# A minibinder for a putative pterin-4-alpha-carbinolamine dehydratase from Flavobacteriia

Target sequence: MEKLTEVQIAEKLKALPHWTFADGYLVSTFQFNDFKECFSAMSRIAFECESHGHHPDWSNRYNRLLIKLITHDAKGVTQKDFDLAGSIEECMISKG

Starting binder sequence: MSEREAQKRLLELALDFVRAARAGDEAAMERAFSAIFRFISENEPFYDPDVSKEEALAQLASFYEDVRLARAGKKKFPGGFYEAFGINQ

A model of the two together, with the target as the first chain:
């Protein structure tokens, strides 16, 4: 799995306007109405992680979820990170 | 336990719950949920100063009730919910 260049990342981020590239990670933050909705999303994201064989660094505080994606073996962001980010966005559509 | 380790542990517990739900194993689901409930009750870094721990735990219990209702066909959810938890519609 090859590390993407910053130009490639910038181009792919056009399809993911909620995400940014910072400090070598794809980063997004999500805020839900309450912990119930946040945890429901986290559980569905956990399923997507298993399906992709790839997992984020995440940080939850009550109704807030910070997600950071990187492919450690590539020492950078790869297509795997973008694929998982897309699936994570779909989890947010339902919120529930 | 560091905050990073706690957040990684939370992901692992969420996976255990999802796996139990997808297997249709209600006893395992209850055990996995109890583990999540206990973990959150014991790990202060997940709380918010404006929200009581008791309120956050009640919301977690409400989430588990939603999964139980969806499995029983008593509450409707988006298809991604059913797929994630292995619920036949």

All structures and binding effects described here come from computation, not experiment.

## Mutant 1

Changing phenylalanine 81 to leucine, in binder helix 4, gives a form predicted to perform better than the starting design. The ring only grazes target Ser40, Arg44 and Gly96, and leucine makes no steady contact in this model, so the contacts do not explain the gain. This mutant becomes the working design.

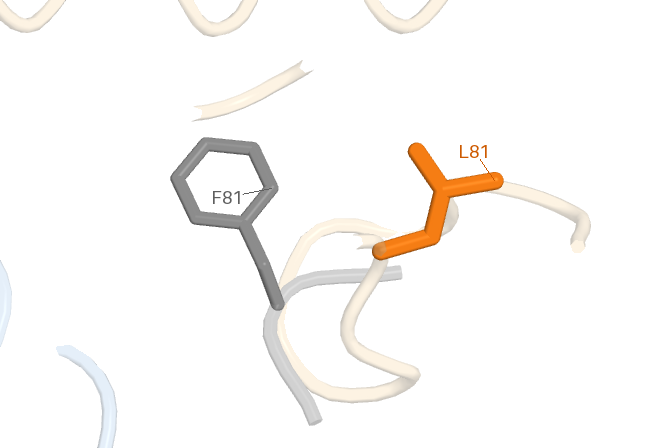
Phenylalanine 81 to leucine, with the old binder overlaid on the new pose, old side chain gray and new orange; target residues, blue in other close-ups, are too distant to appear. Dashes in these pictures mark polar contacts in a single prediction; the discussion ignores those that don't recur across predictions.

## Mutant 2

Swapping alanine 14 to isoleucine and leucine 15 to glutamate, both in helix 1, makes for a better predicted binder. Alanine hardly reaches target Ala46, whereas isoleucine lies against target Phe39, Met42, Ser43, Ala46 and Trp58, plausibly filling a largely hydrophobic hollow. Glu15 keeps leucine's contact with target Ala46, gives up packing against Glu50 and hydrogen-bonds to His55. Neither swap can take sole credit, and both are carried forward.

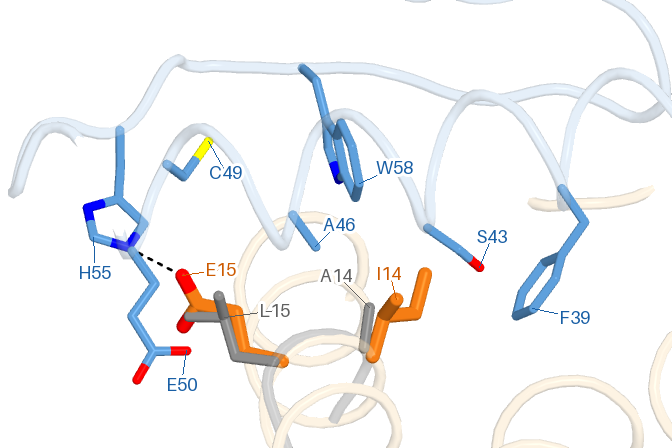
Alanine 14 to isoleucine and leucine 15 to glutamate, with target Phe39, Ala46, His55 and Trp58.

## Mutant 3

With glutamate 15 to alanine and aspartate 66 to asparagine included, the binder is expected to fall far short of the working design. Ala15 cannot hydrogen-bond to target His55, and neutral Asn66, in helix 3, loses the salt bridge to target Lys36. New contacts from binder Phe63 and Leu81 apparently fail to compensate. Both swaps are dropped.

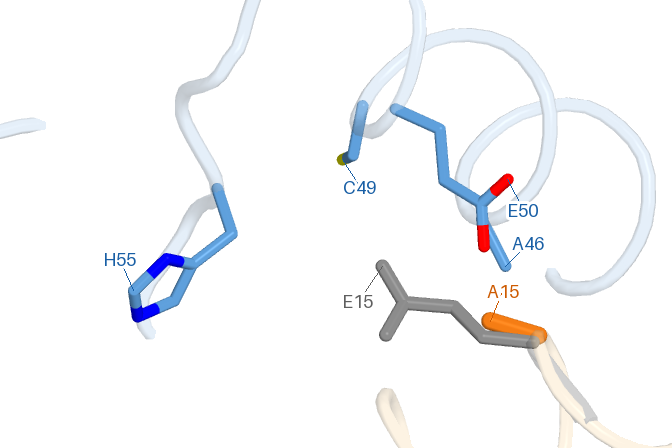
Glutamate 15 to alanine, with target Ala46, Glu50 and His55.

## Mutant 4

Glutamine 7 to leucine in helix 1, with phenylalanine 85 to glutamine in helix 4, likely makes a much looser binder. Gln7 hydrogen-bonds to the target backbone at Trp58 and Asn60; leucine, lacking an amide, only rests against Ser59. Gln85 loses the ring's contact with target Ser43, and neighboring binder Ala84 releases target Arg44 and Phe47. The working design stands.

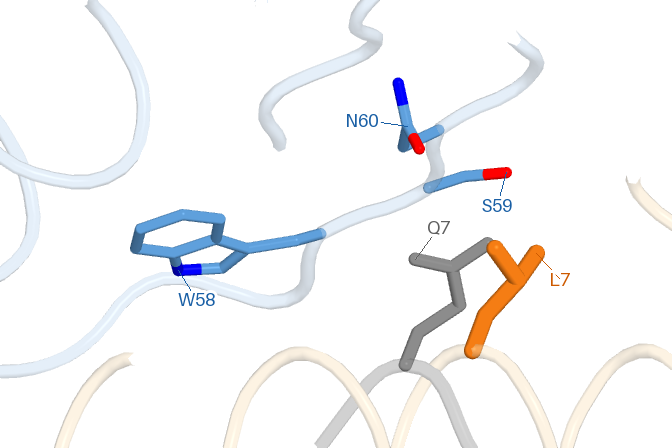
Glutamine 7 to leucine, with target Trp58, Ser59 and Asn60.

## Mutant 5

Bearing phenylalanine 63 to threonine in helix 3, the binder is predicted to hold the target far less strongly. The ring covers target Phe39 and Ser40, while threonine reaches only Phe39. Because this swap is made alone, it suggests that a large nonpolar surface matters here. Phe63 stays.

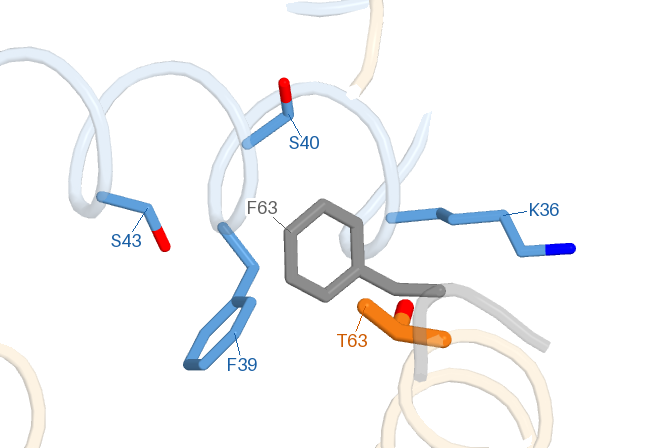
Phenylalanine 63 to threonine, with target Phe39 and Ser40.

## Mutant 6

If arginine 19 to lysine, tyrosine 47 to phenylalanine and glutamate 83 to leucine go ahead, the working design remains by far the better predicted binder. Originally, Arg19 in helix 1 pairs with target Glu50, while loop residue Tyr47 and helix 4 residue Glu83 brush target Arg61 and Phe47, respectively. The mutant has no reliable modelled placement, leaving the cause unknown, and is discarded.

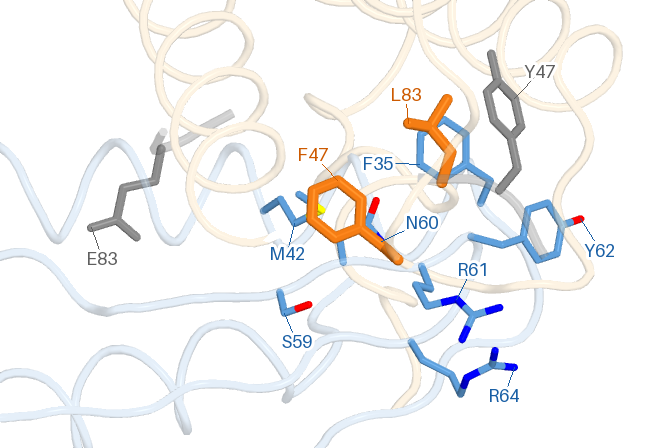
Glutamate 83 to leucine and tyrosine 47 to phenylalanine, overlaid on the earlier pose, with target residues including Arg61 and Tyr62.

## Mutant 7

The form carrying glutamate 15 to phenylalanine and loop glycine 80 to tryptophan is computed to perform worse than the working design. Phe15 lies against target Ala46, Cys49 and Glu50 but forfeits the His55 hydrogen bond. Where glycine skims target Arg44, tryptophan spreads across Ser40, Ala41, Arg44 and Lys95. Broader contact evidently does not guarantee improvement, and neither swap is kept.

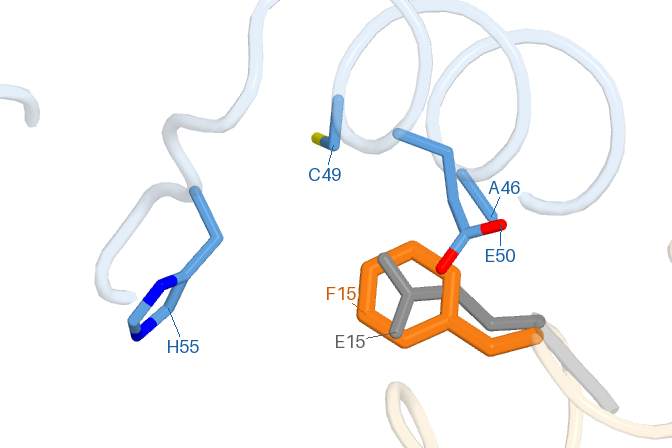
Glutamate 15 to phenylalanine, with target Ala46, Cys49, Glu50 and His55.

## Mutant 8

In helix 2, isoleucine 36 to valine and isoleucine 40 to glutamate make for a worse predicted binder. Val36 still meets target Phe39, but Glu40 largely loses isoleucine's contact with target Phe35. A carboxylate is probably ill suited to this aromatic patch, though the smaller valine may also contribute. Both isoleucines stay.

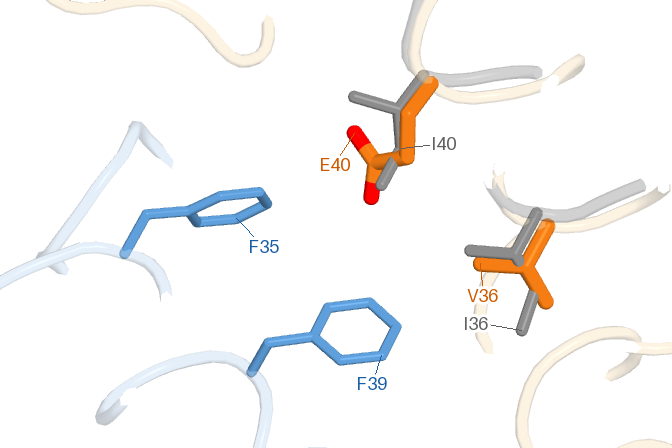
Isoleucine 36 to valine and isoleucine 40 to glutamate, with target Phe35 and Phe39.

## Mutant 9

With proline 49 to glycine in a loop, the binder is expected to track the working design closely. Neither residue touches the target steadily, and the added backbone freedom seems to matter little. Proline is retained.

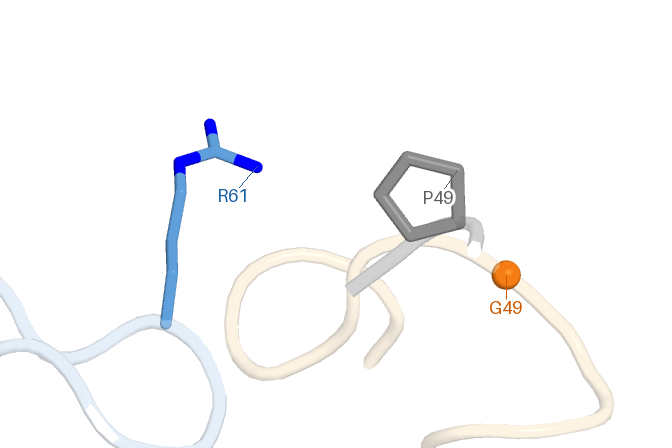
Proline 49 to glycine, with target Arg61.

## Mutant 10

Glutamine 59 to methionine in helix 3, with loop glycine 79 to glutamine, likely loosens binding greatly. Gln59 hydrogen-bonds to target Tyr62 and the backbone of Phe35 and Lys36, a role methionine's thioether is unlikely to fill. Gly79 only skims target Lys95 and Gly96. With no dependable pose for the mutant, the cause is uncertain. Both swaps are dropped.

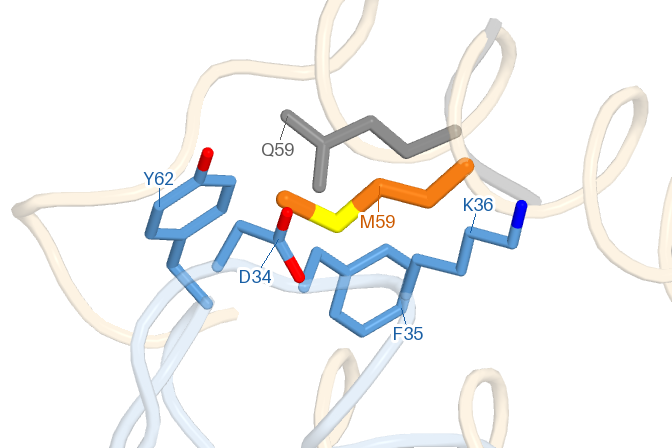
Glutamine 59 to methionine, overlaid on the earlier pose, with target Phe35, Lys36 and Tyr62.

## Mutant 11

Bearing glutamate 15 to proline, arginine 19 to glutamate and phenylalanine 85 to aspartate, the binder is predicted to bind far less strongly. Pro15 loses the bond to target His55 and may distort helix 1, where Gln7 and Leu11 also shed contacts. Charge reversal at 19 removes the salt bridge to target Glu50, and Asp85 leaves target Ser43. The working design is unchanged.

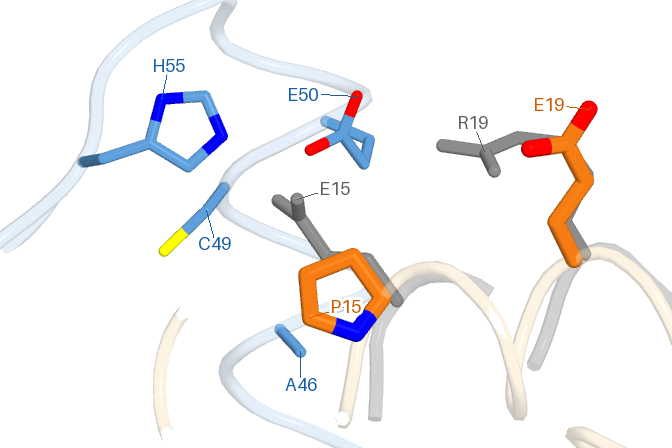
Glutamate 15 to proline and arginine 19 to glutamate, with target Ala46, Glu50 and His55.

## Mutant 12

If tyrosine 47 to serine, alanine 56 to glutamine and glycine 80 to serine go ahead, the working design is predicted to be outperformed. In helix 3, Ala56 touches only target Tyr62, while the longer glutamine also reaches Phe35. The loop serines, like their predecessors, only graze the target, Ser47 near Arg61 and Ser80 near Arg44. The extra packing may explain the gain, but no swap is isolated. All three join the working design.

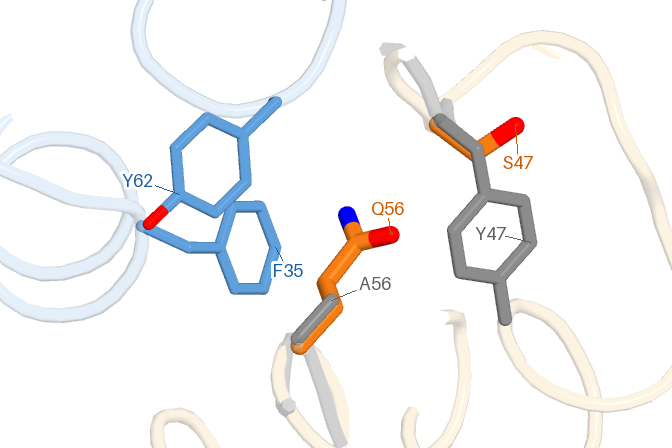
Alanine 56 to glutamine and tyrosine 47 to serine, with target Phe35 and Tyr62.

## Mutant 13

The form with valine 18 to leucine in helix 1 and phenylalanine 63 to glutamine is computed to perform far worse than the working design. Val18 normally sits against target Ser43 and Phe47, and Phe63 against Phe39 and Ser40. No trustworthy pose emerges, but the outcome agrees with the earlier cost of losing the ring at 63. Neither swap is kept.

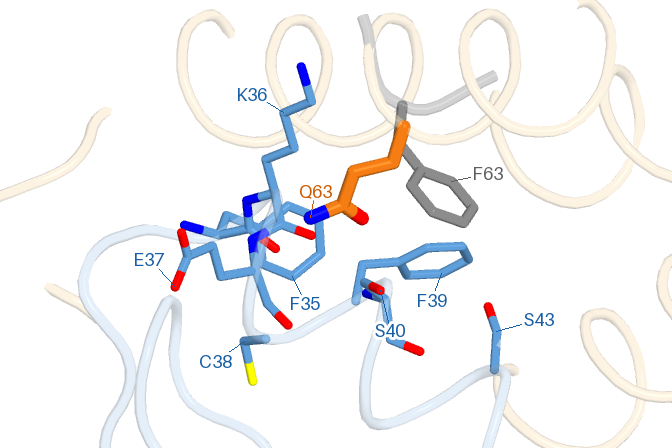
Phenylalanine 63 to glutamine, overlaid on the earlier pose, with target Phe39 and Ser40.

## Mutant 14

Glutamine 7 to leucine, leucine 10 to valine and aspartate 66 to glutamate make for a much worse predicted binder. The swaps remove the amide that binds the target backbone, shorten the helix 1 residue against target Met42, and lengthen the partner of target Lys36. The mutant cannot be placed with confidence, so their separate effects are unknown. It is set aside.

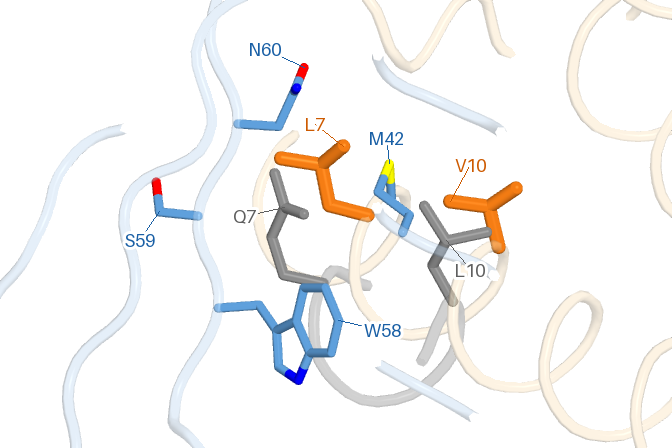
Glutamine 7 to leucine and leucine 10 to valine, with target Met42, Trp58 and Asn60.

## Mutant 15

With isoleucine 14 to leucine and valine 18 to histidine, the binder is expected to lag far behind the working design. Leu14 meets the same target residues as isoleucine. His18 keeps valine's contacts, reaches target Ala46 and hydrogen-bonds to Ser43, yet binder Glu15, Ala84 and Phe85 lose packing. The bulkier ring may displace its neighbors, although the change at 14 could also matter. Both swaps are dropped.

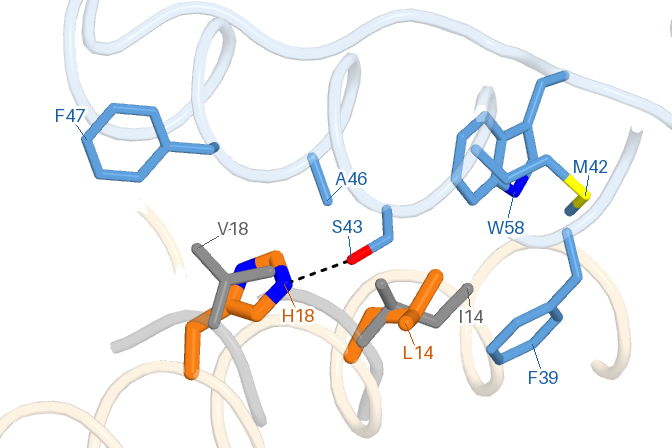
Isoleucine 14 to leucine and valine 18 to histidine, with target Phe39, Ser43, Phe47 and Trp58.

## Mutant 16

Glutamate 3 to tryptophan and leucine 10 to isoleucine, both in helix 1, likely make a far looser binder. Tryptophan cannot reproduce the salt bridge to target Arg61, and isoleucine alters the shape that meets target Met42. These explanations are tentative, since the modelled pose is unreliable. The working design stands.

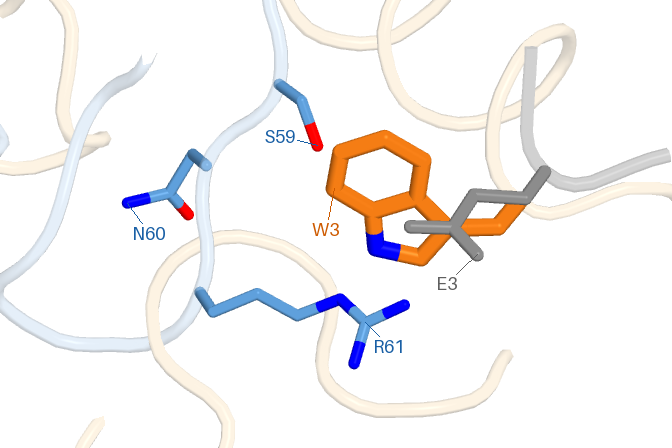
Glutamate 3 to tryptophan, overlaid on the earlier pose, with target Ser59, Asn60 and Arg61.

## Mutant 17

Bearing leucine 11 to asparagine, proline 45 to aspartate and valine 51 to phenylalanine, the binder is predicted to bind less strongly. Leu11, in helix 1, nestles among target Ala46, Cys49, His55, Pro56 and Trp58; polar asparagine retains only Trp58, a plausible source of the loss. In the loop, Asp45 preserves the backbone hydrogen bond to target Arg61. Phe51 still meets target Tyr62, but binder Asp48 and Gln59 stop packing against it. None is carried forward.

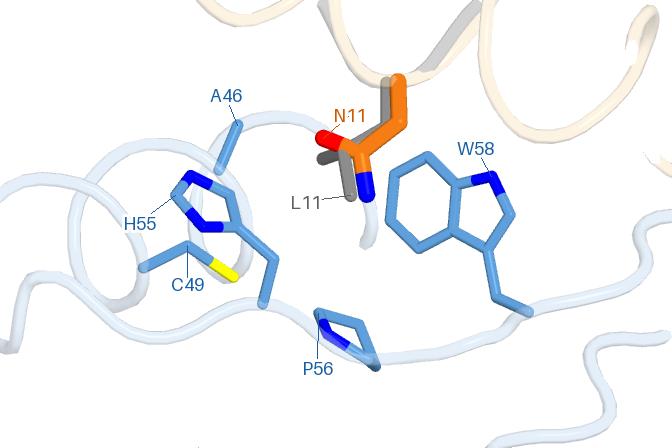
Leucine 11 to asparagine, with target Ala46, His55, Pro56 and Trp58.

## Mutant 18

If isoleucine 36 to tryptophan and glutamine 56 to leucine go ahead, the working design remains much the better predicted binder. Tryptophan may be too large for isoleucine's place against target Phe39, and leucine may fit target Phe35 and Tyr62 differently from glutamine. Without a credible pose, neither idea can be checked. The swaps are discarded.

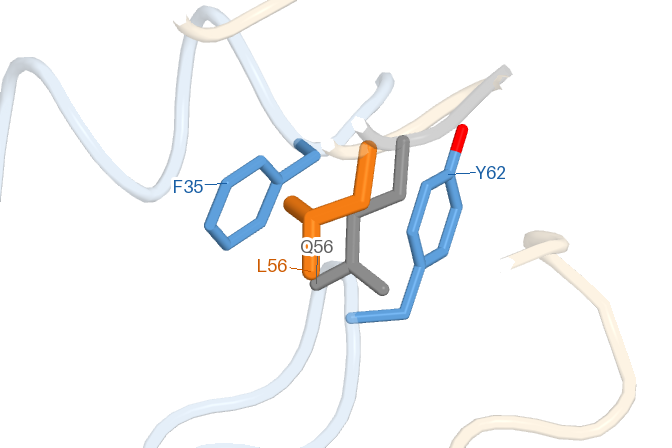
Glutamine 56 to leucine, overlaid on the earlier pose, with target Phe35 and Tyr62.

## Mutant 19

The form with leucine 11 to tryptophan, serine 62 to tyrosine and glutamate 83 to tyrosine is computed to perform far worse than the working design. Large rings replace the leucine beside target Trp58, the helix 3 serine bonded to target Lys36, and the glutamate against target Phe47. Crowding is plausible, but no convincing pose is available to show it. None is kept.

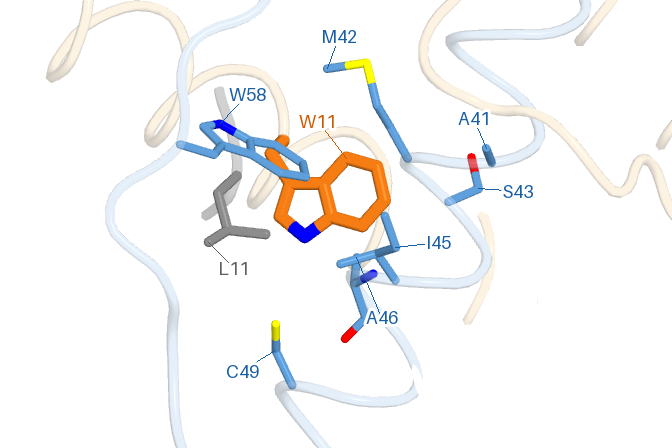
Leucine 11 to tryptophan, overlaid on the earlier pose, with target Ala46, Cys49 and Trp58.

## What the target asks of a binder

The best design is mutant 12, which includes the swaps of mutants 1 and 2. It is predicted to bind far better than the starting design, with a confidently modelled interface.

Final sequence: MSEREAQKRLLELIEDFVRAARAGDEAAMERAFSAIFRFISENEPFSDPDVSKEEQLAQLASFYEDVRLARAGKKKFPGSLYEAFGINQ

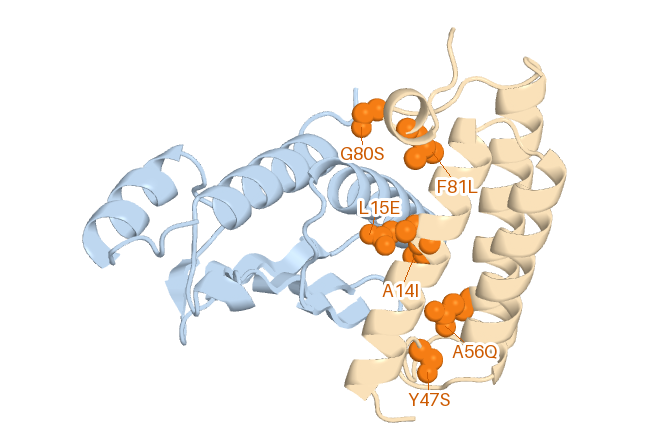
The final complex, with the target pale blue, the binder pale orange and the changed side chains as orange spheres.

The predictions favor closely fitted hydrophobic side chains across the target's helical face and Trp58: binder Leu10, Leu11, Ile14 and Val18 from helix 1, Ile36 and Ile40 from helix 2, and Leu60 and Phe63 from helix 3. Phe85 adds packing against target Ser43, and Gln56 against target Phe35 and Tyr62. The clearest single-swap evidence supports phenylalanine at 63 and leucine over phenylalanine at 81.

Around this core, the models favor polar partners. Binder Gln7 and Gln59 hydrogen-bond to the target backbone, and Glu15 to target His55. Binder Glu3, Arg19, Asp48 and Asp66 pair with target Arg61, Glu50, Arg64 and Lys36, respectively.

The predictions discourage removing these amides and charges, making the core polar, or forcing large rings into places held by smaller residues. Most of that evidence comes from combined swaps, so it supports the overall pattern more firmly than any one position.